# Editing a minibinder against a fungal acylphosphatase

The target, an acylphosphatase from Dothideomycetes: MSKRISFKVEGVVQGVNFRSWTEQKANGLNVTGWVKNAADGTVVGEAQGDQSALEKFVQHLNIGPQPAKVKKVDQKDIDTKDGESSFGQG

The starting minibinder, 77 residues long: MLSEEDKRILERNRRRLARIAEELERNPDGESSEEQRQELFKIMDELQKLYRKMTEEEWDEEASPVQDLLRRILQYQ

A model of the two together, with the target as the first chain:
């Protein structure tokens, strides 16, 4: 069953290829959604997929690419979206 | 800032991760077991509590090696 979350990643997470890295992880897990840099210095987005894939996806968000220093990942369950077939950068 | 107890918890969890990584690397064609996945979730929850109170210097010295172990482990998921 598909589930959708919003997420917010805090730490040293911009300027470290976080968005491209997140897209690669999402594609490998068949997770759709989007990711972008927020004005407050965080990385934010939405992700949709099955429960197991989203759990793995959030595990990856807690680590990030090598240069990142991920201090916190917040997530919230949100309503699913129909017809989404890809994960993009915003 | 980490207390001495926090540093002991961090080192314990680093050793648990190192053991999980070695187990997975011994069977590189296999996927992680449910027991390993459950242990990993617990370890990551404990690490989050420590990471939230680390200074930048503590992160560079203490967290980076642990994050590297996690990256090795997660390639088997």
């Amino acid at each position: 069953m598909s589930k959708r979350i919003s997420f917010k990643v805090e730490g040293v997470v911009q300027g470290v290829n976080f968005r491209s890295w997140t897209e690669q992880k999402a594609n490998g897990l068949n997770v759709t959604g989007w990711v972008k840099n927020a004005a407050d210095g965080t990385v934010v987005g939405e992700a949709q997929g099955d429960q197991s894939a989203l759990e793995k996806f959030v595990q990856h968000l807690n680590i990030g690419p090598q240069p990142a220093k991920v201090k916190k990942v917040d997530q919230k369950d949100i309503d699913t979206k129909d017809g989404e077939s890809s994960f993009g950068q915003g | 800032m980490l207390s001495e107890e926090d540093k002991r918890i961090l080192e314990r969890n680093r050793r648990r991760l190192a053991r999980i990584a070695e187990e997975l690397e011994r069977n590189p064609d296999g996927e992680s077991s449910e027991e390993q996945r459950q242990e990993l979730f617990k370890i990551m929850d404990e690490l989050q509590k420590l990471y939230r109170k680390m200074t930048e210097e503590e992160w560079d010295e203490e967290a980076s090696p642990v994050q590297d172990l996690l990256r090795r482990i997660l390639q088997y998921q």

The site on the target runs from a helix (Q59, H60, N62, I63) through a loop (G64, P65, Q66) into a lysine-rich strand (K69, V70, K71, K72). The binder meets it with its second and third helices and the loop between them. All structures and binding outcomes here are computed predictions, with no experimental measurement behind them.

Each round edits the current lead, initially the starting design. Below, residues belong to the binder unless marked as the target's.

## Round 1: Q48->T

Is Q48->T expected to increase the binder's affinity for the target? No; essentially no change is expected.

Q48, in helix 2, only grazes target N62 and V73, and threonine similarly grazes target N62 and K71. Such marginal contact probably contributes little either way. The edit is not kept.

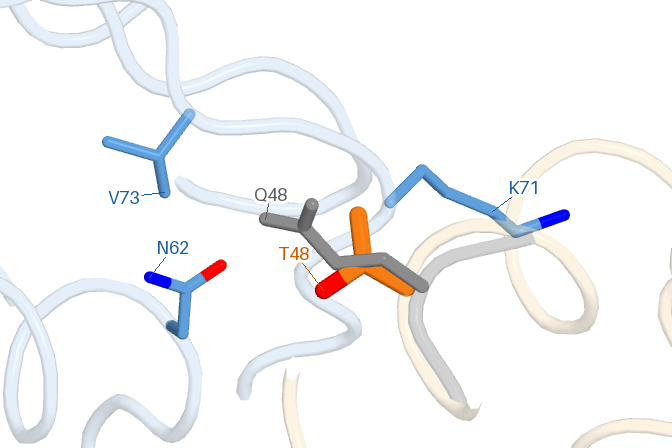
Q48->T beside target N62, K71 and V73, with the old side chain gray, the new one orange and target residues blue. Only one of the repeated predictions is pictured each time, with dashes for its possible hydrogen bonds; only those that persist from model to model count as bonds in the text.

## Round 2: M44->R + D68->E

Does M44->R + D68->E give better predicted affinity than the current lead has? No, far poorer.

In the lead, M44 in helix 2 rests against target Q59, and D68 in helix 3 hydrogen-bonds to target Q66. The variant cannot be placed reliably on the target, so its contacts are unknown. Either the new charge at 44 or the longer acid at 68 could be responsible.

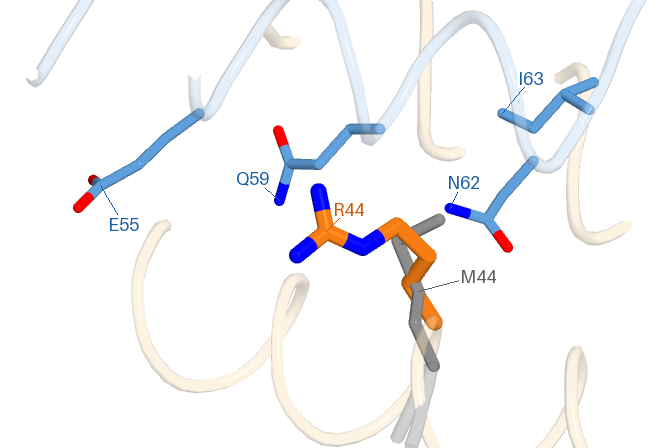
M44->R laid onto the earlier design's pose, near target E55, Q59, N62 and I63.

## Round 3: Q48->S + W59->A

How would Q48->S + W59->A change the modelled interaction? It would weaken it greatly.

W59, in helix 3, lies across target K69, V70 and K71, while Q48 is peripheral. No dependable complex emerges for the variant. Shrinking a broad aromatic ring to a methyl group is the likelier cause, although the two edits are not separated.

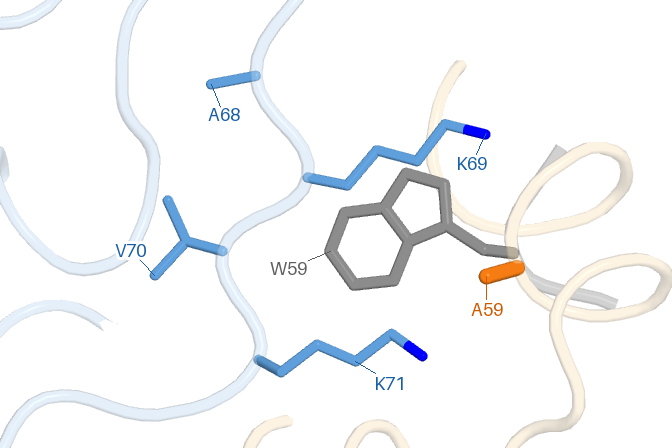
W59->A laid onto the earlier design's pose, with target A68, K69, V70 and K71.

## Round 4: E56->P + W59->Y

For E56->P + W59->Y, in which direction does predicted binding move? In neither; it stays about level.

Proline removes the salt bridge from E56, early in helix 3, to target K69. Tyrosine keeps the contacts with target K69, V70 and K71 and adds a hydrogen bond to that valine's backbone, while Y51 settles against target K71. Gains and losses may cancel. The starting design remains the lead.

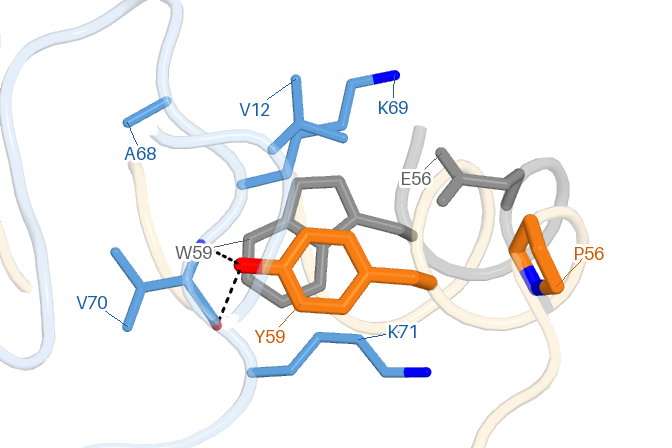
E56->P + W59->Y with target V12, A68, K69, V70 and K71.

## Round 5: S3->T

True or false: with S3->T, the binder is predicted to bind less well than the current lead. False; it is expected to bind about as well.

Position 3 lies in a loop at the start of the chain, where neither serine nor the similar threonine engages the target. The lead is unchanged.

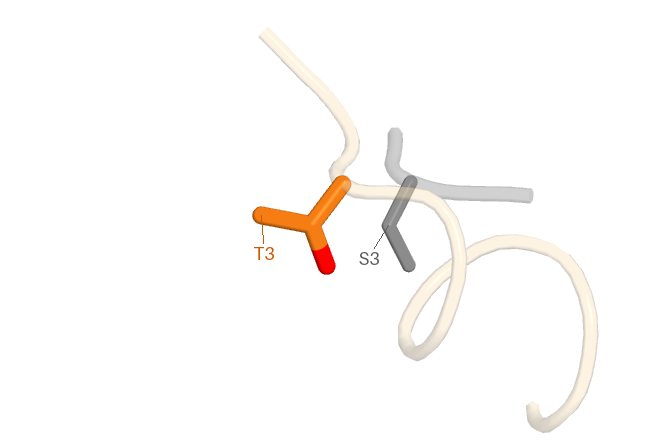
S3->T, with no target residue close enough to draw.

## Round 6: D60->W + R71->W

If D60->W + R71->W were made, would you expect a stronger or weaker binder? Much weaker, by prediction.

Both positions are in helix 3. D60 forms a salt bridge with target K69. R71 lies against target I63 and Q66 and hydrogen-bonds to the backbone of target G64 and P65. Tryptophan offers neither aspartate's charge nor arginine's several hydrogen-bond donors, which may explain why the variant has no reliable placement.

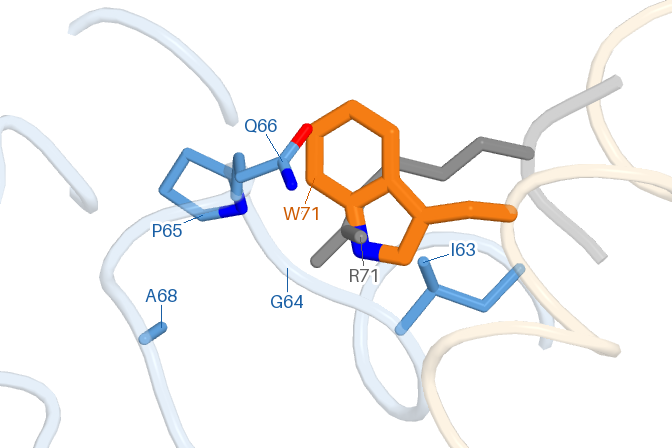
R71->W with target I63, G64, P65, Q66 and A68.

## Round 7: W59->Y + L70->A

Is W59->Y + L70->A expected to increase affinity? Yes, an increase is expected, and the variant becomes the current lead.

Tyrosine covers target K69, V70 and K71 as tryptophan does, and adds a hydrogen bond to the target V70 backbone. Further along helix 3, A70 retains leucine's contact with target I63. L40 replaces M44 against target Q59, and R37 comes near the like-charged target K56. The new hydrogen bond plausibly helps, but this round cannot apportion the credit.

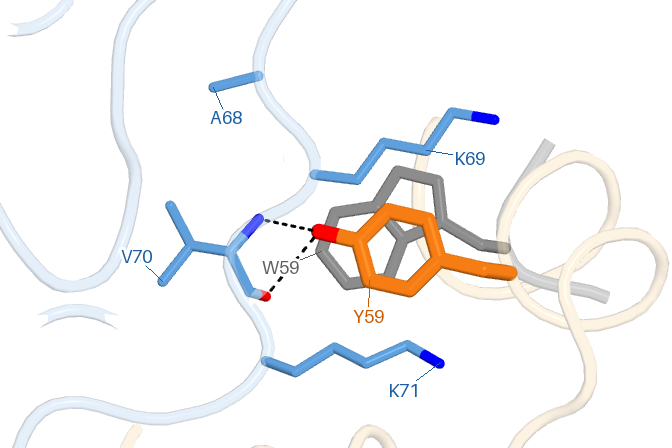
W59->Y with target A68, K69, V70 and K71.

## Round 8: D45->R + E62->Y

Does D45->R + E62->Y give better computed affinity than the current lead has? Yes, better, and both edits are carried forward.

Neither position 45 in helix 2 nor position 62 in helix 3 holds a lasting contact with the target, before or after. Elsewhere, Q48 loses its contact with target K72. The pair makes the binder less negative, but the contacts do not explain the gain.

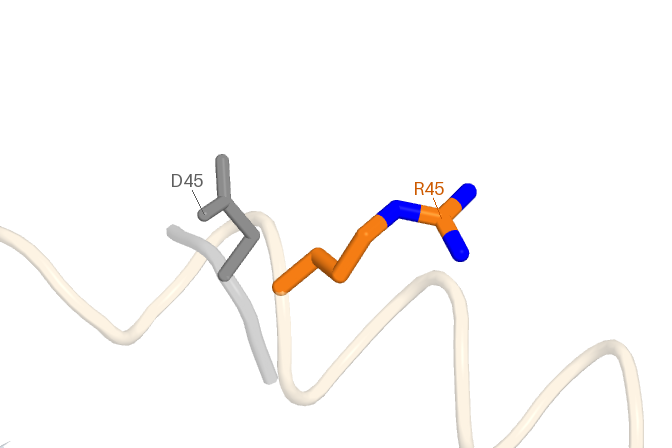
D45->R, with no target residue within drawing range.

## Round 9: L47->F + Y51->V

How would L47->F + Y51->V change the interaction? It is predicted to weaken it, so the lead stands.

In helix 2, position 47 stays off the target, while V51 sits against target K71, which tyrosine only brushes. Q48 gains contact with target N62, but F41 leaves target Q59, and Q67 loses its hydrogen bonds to the backbone of target N62 and I63. The edits may shift how the helices sit, at a cost outweighing the local gains.

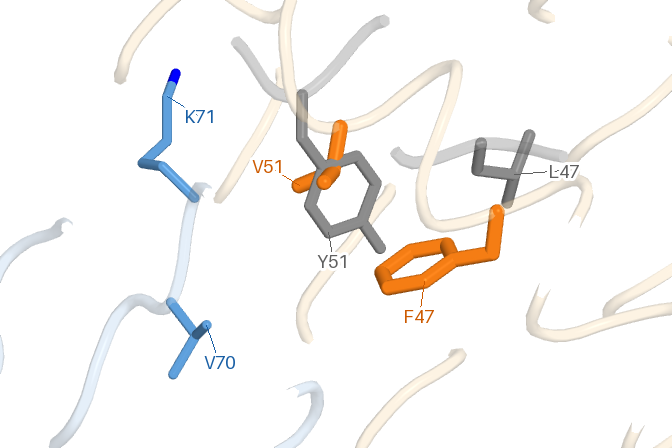
L47->F + Y51->V with target V70 and K71.

## Round 10: Q75->E

For Q75->E, which way does predicted binding move, if at all? Downward; it deteriorates, and the edit is dropped.

Near the end of helix 3, neither glutamine nor glutamate makes a persistent target contact. The added negative charge might matter, but the contacts offer no explanation.

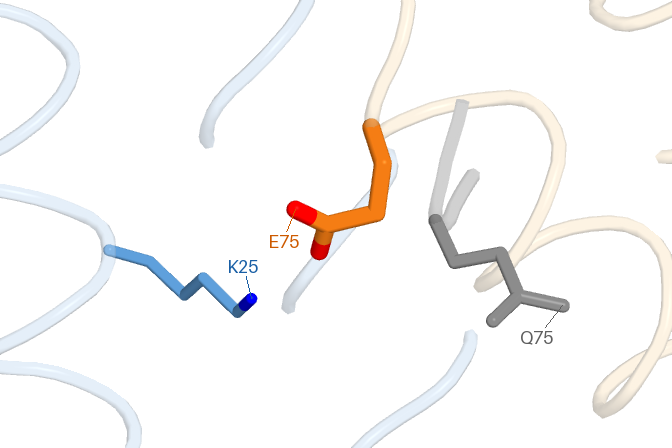
Q75->E with target K25.

## Round 11: M54->E

True or false: with M54->E, modelled binding falls short of the current lead's. True, and by a wide margin.

M54, in the loop between helices 2 and 3, hydrogen-bonds through its backbone to target K71. Glutamate might seem suited to a lysine-rich strand, yet it holds no contact there. R52 also leaves target K72 and Y59 leaves target K69, although F41 gains target N62. Methionine may help shape the loop so that its backbone meets the target.

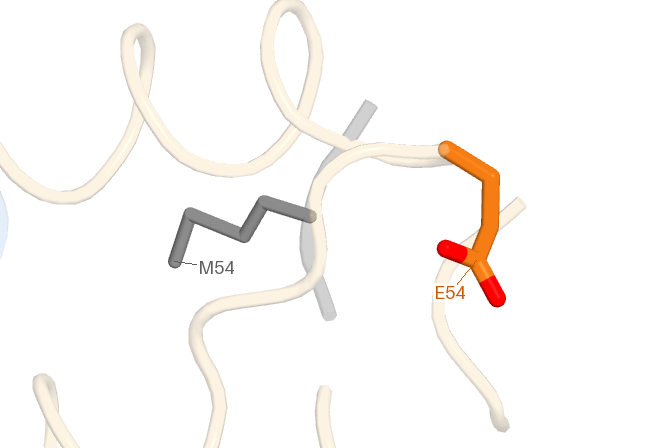
M54->E, with the old binder laid onto the new pose and no target residue near enough to draw.

## Round 12: Y59->W

If Y59->W were made, would the predicted binder be stronger or weaker? Weaker, so tyrosine stays.

Tryptophan still covers target K69, V70 and K71, but the hydrogen bond to the target V70 backbone disappears. This reversal isolates one edit from round 7 and shows that the current lead favors tyrosine, probably because it combines an aromatic face with a well-placed hydroxyl.

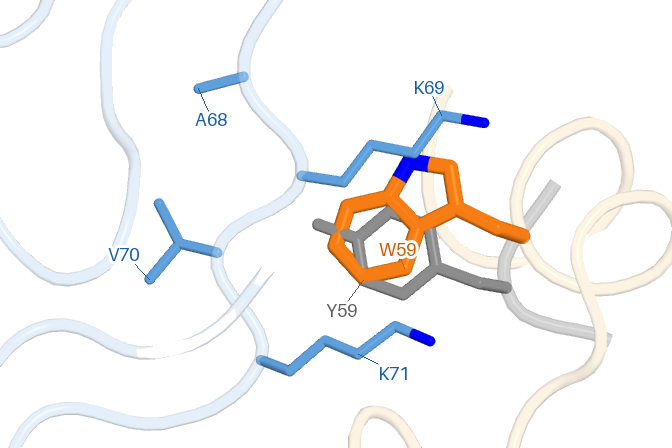
Y59->W with target A68, K69, V70 and K71.

## Round 13: Y51->Q + R52->D

Is Y51->Q + R52->D expected to increase affinity? No; a large decrease is expected.

R52, in helix 2, lies against target K72 despite their shared charge. Aspartate offers the opposite charge but scarcely reaches it. Q51 meets target K71, and F41 and M44 gain contacts on the target helix. However, the M54 bond to target K71 is lost, as are the E56 and Y59 contacts with target K69. The pair appears to loosen the hold on the strand.

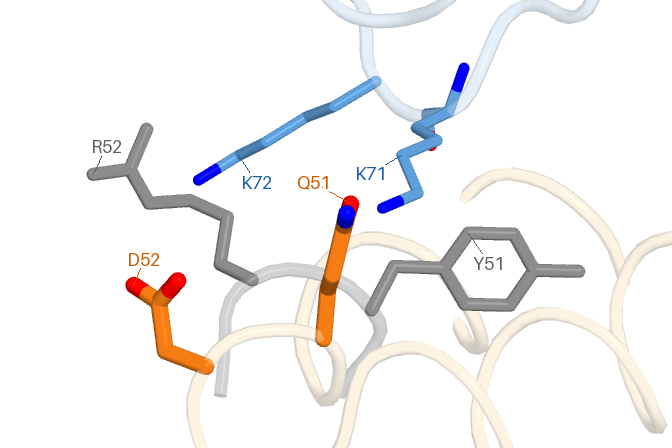
Y51->Q + R52->D with target K71 and K72, the old binder laid onto the new pose.

## Round 14: R71->A + L74->R

Does R71->A + L74->R give better predicted affinity than the current lead has? No, much poorer.

In the lead, R71 hydrogen-bonds to the backbone of target I63, G64 and P65, while L74, a helical turn away, contacts target H60 and I63. The variant's placement is uncertain. Alanine cannot supply those bonds, and R74 puts a charge where a nonpolar side chain fits, so either edit could hurt.

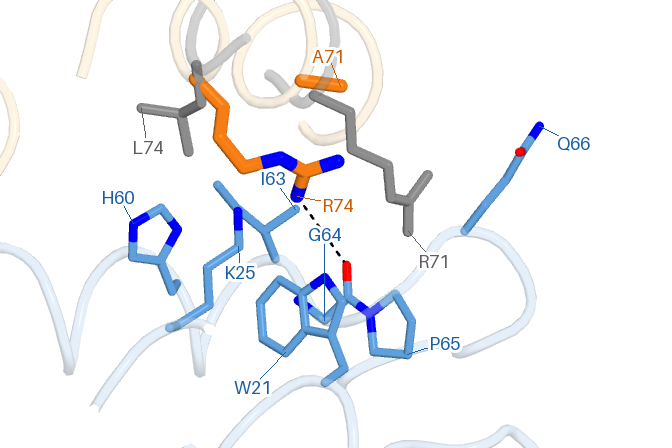
R71->A + L74->R with target W21, K25, H60 and I63 through Q66.

## Round 15: L24->A

How would L24->A change the modelled interaction? It would strengthen it, and the edit joins the current lead.

Position 24 is in helix 1, and neither leucine nor alanine has a sustained contact with the target. An indirect effect through the binder's fold is possible, but the contacts leave the gain unexplained.

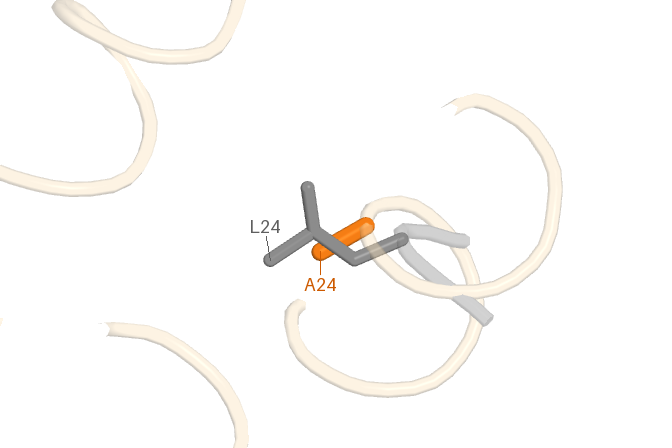
L24->A, with no target residue near enough to show.

## Round 16: Y51->V + Q67->A

For Y51->V + Q67->A, what is the direction of any change in computed binding? Steeply downward.

Alanine gives up the hydrogen bonds from Q67, in helix 3, to the backbone of target N62 and I63, and only skims the latter. V51 and Q48 gain contact with target K71 and N62 respectively, but Y59 loses target V70 and L74 loses target I63. Round 9 also combines V51 with the loss of those bonds, so the blame cannot fall on alanine alone.

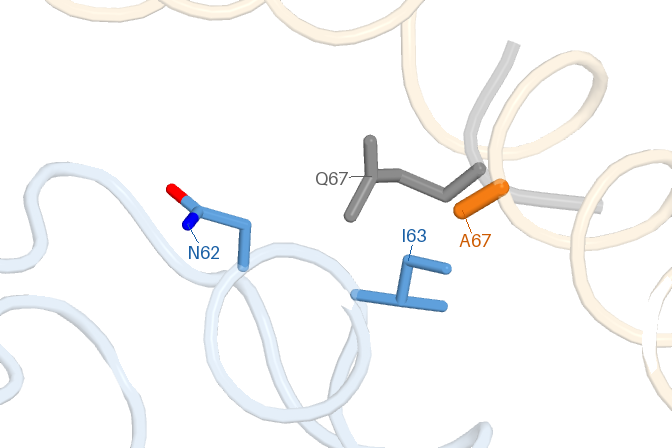
Q67->A with target N62 and I63.

## Round 17: Q48->V + L74->M

True or false: with Q48->V + L74->M, predicted binding is poorer than the current lead's. False; it is about equal.

Position 48 stays marginal. Methionine, nonpolar like leucine, preserves the contacts with target H60 and I63 and adds target Q59. R37 also reaches target Q59, and Y51 and R52 meet target K71. These extra contacts bring no clear benefit, and the lead is retained.

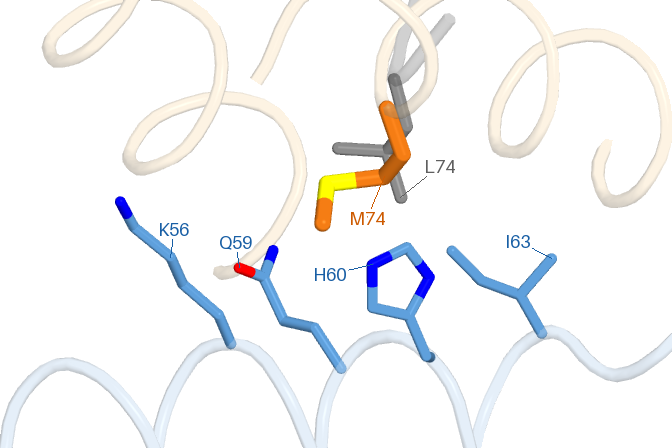
L74->M with target K56, Q59, H60 and I63.

## Round 18: Q67->M + R71->V

If Q67->M + R71->V were made, would you expect a stronger or weaker binder? The prediction is far weaker.

Both original side chains hydrogen-bond to the target backbone between N62 and P65, which neither replacement can do. M67 leans on target I63, V71 hardly reaches it, and L74 loses contact with it. Nonpolar contact seems a poor substitute for satisfying this exposed backbone.

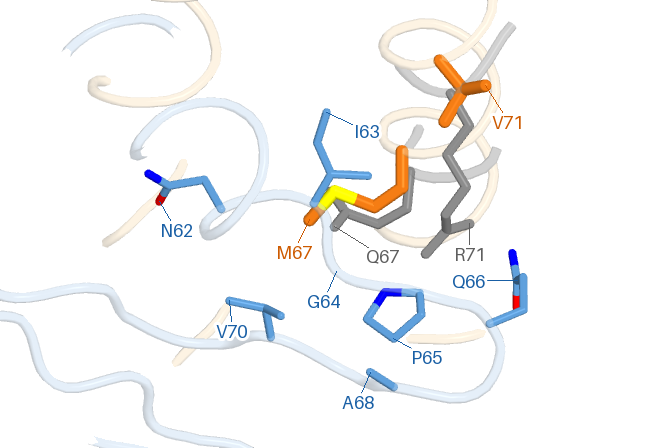
Q67->M + R71->V with target N62 through Q66, A68 and V70.

## The resulting design

The best design overall is the lead from round 15, carrying L24->A + D45->R + W59->Y + E62->Y + L70->A. It is predicted to bind far better than the starting design, and its interface is modelled with confidence.

Its sequence: MLSEEDKRILERNRRRLARIAEEAERNPDGESSEEQRQELFKIMRELQKLYRKMTEEEYDEYASPVQDLARRILQYQ

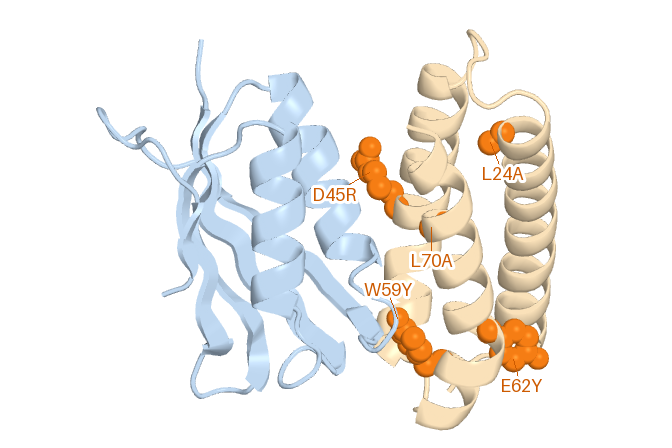
The whole final complex, with the target pale blue, the binder pale orange and side chains that differ from the start as orange spheres.

## What this target wants from a binder

Where the target's helix turns into its loop, the predictions favor long hydrogen-bond donors, Q67 and R71, directed at the backbone. Beside them, target I63 suits nonpolar neighbors: alanine suffices at 70, and leucine or methionine serves at 74.

Along the target's strand, they favor tyrosine over tryptophan at 59, and methionine over glutamate at 54, whose backbone bonds to target K71. The acids E56 and D60 pair with target K69, although losing E56 is tolerated alongside W59->Y. The long R52 lies against target K72. Away from the interface, A24 and the R45 and Y62 pair are favored for unclear reasons.

The predictions argue against replacing the donors at 67 and 71 with nonpolar groups or removing the ring at 59, though that evidence comes from paired edits. They also discourage adding acids merely because the target presents lysines: the variants carrying E54 or D52 both lose contacts along the strand.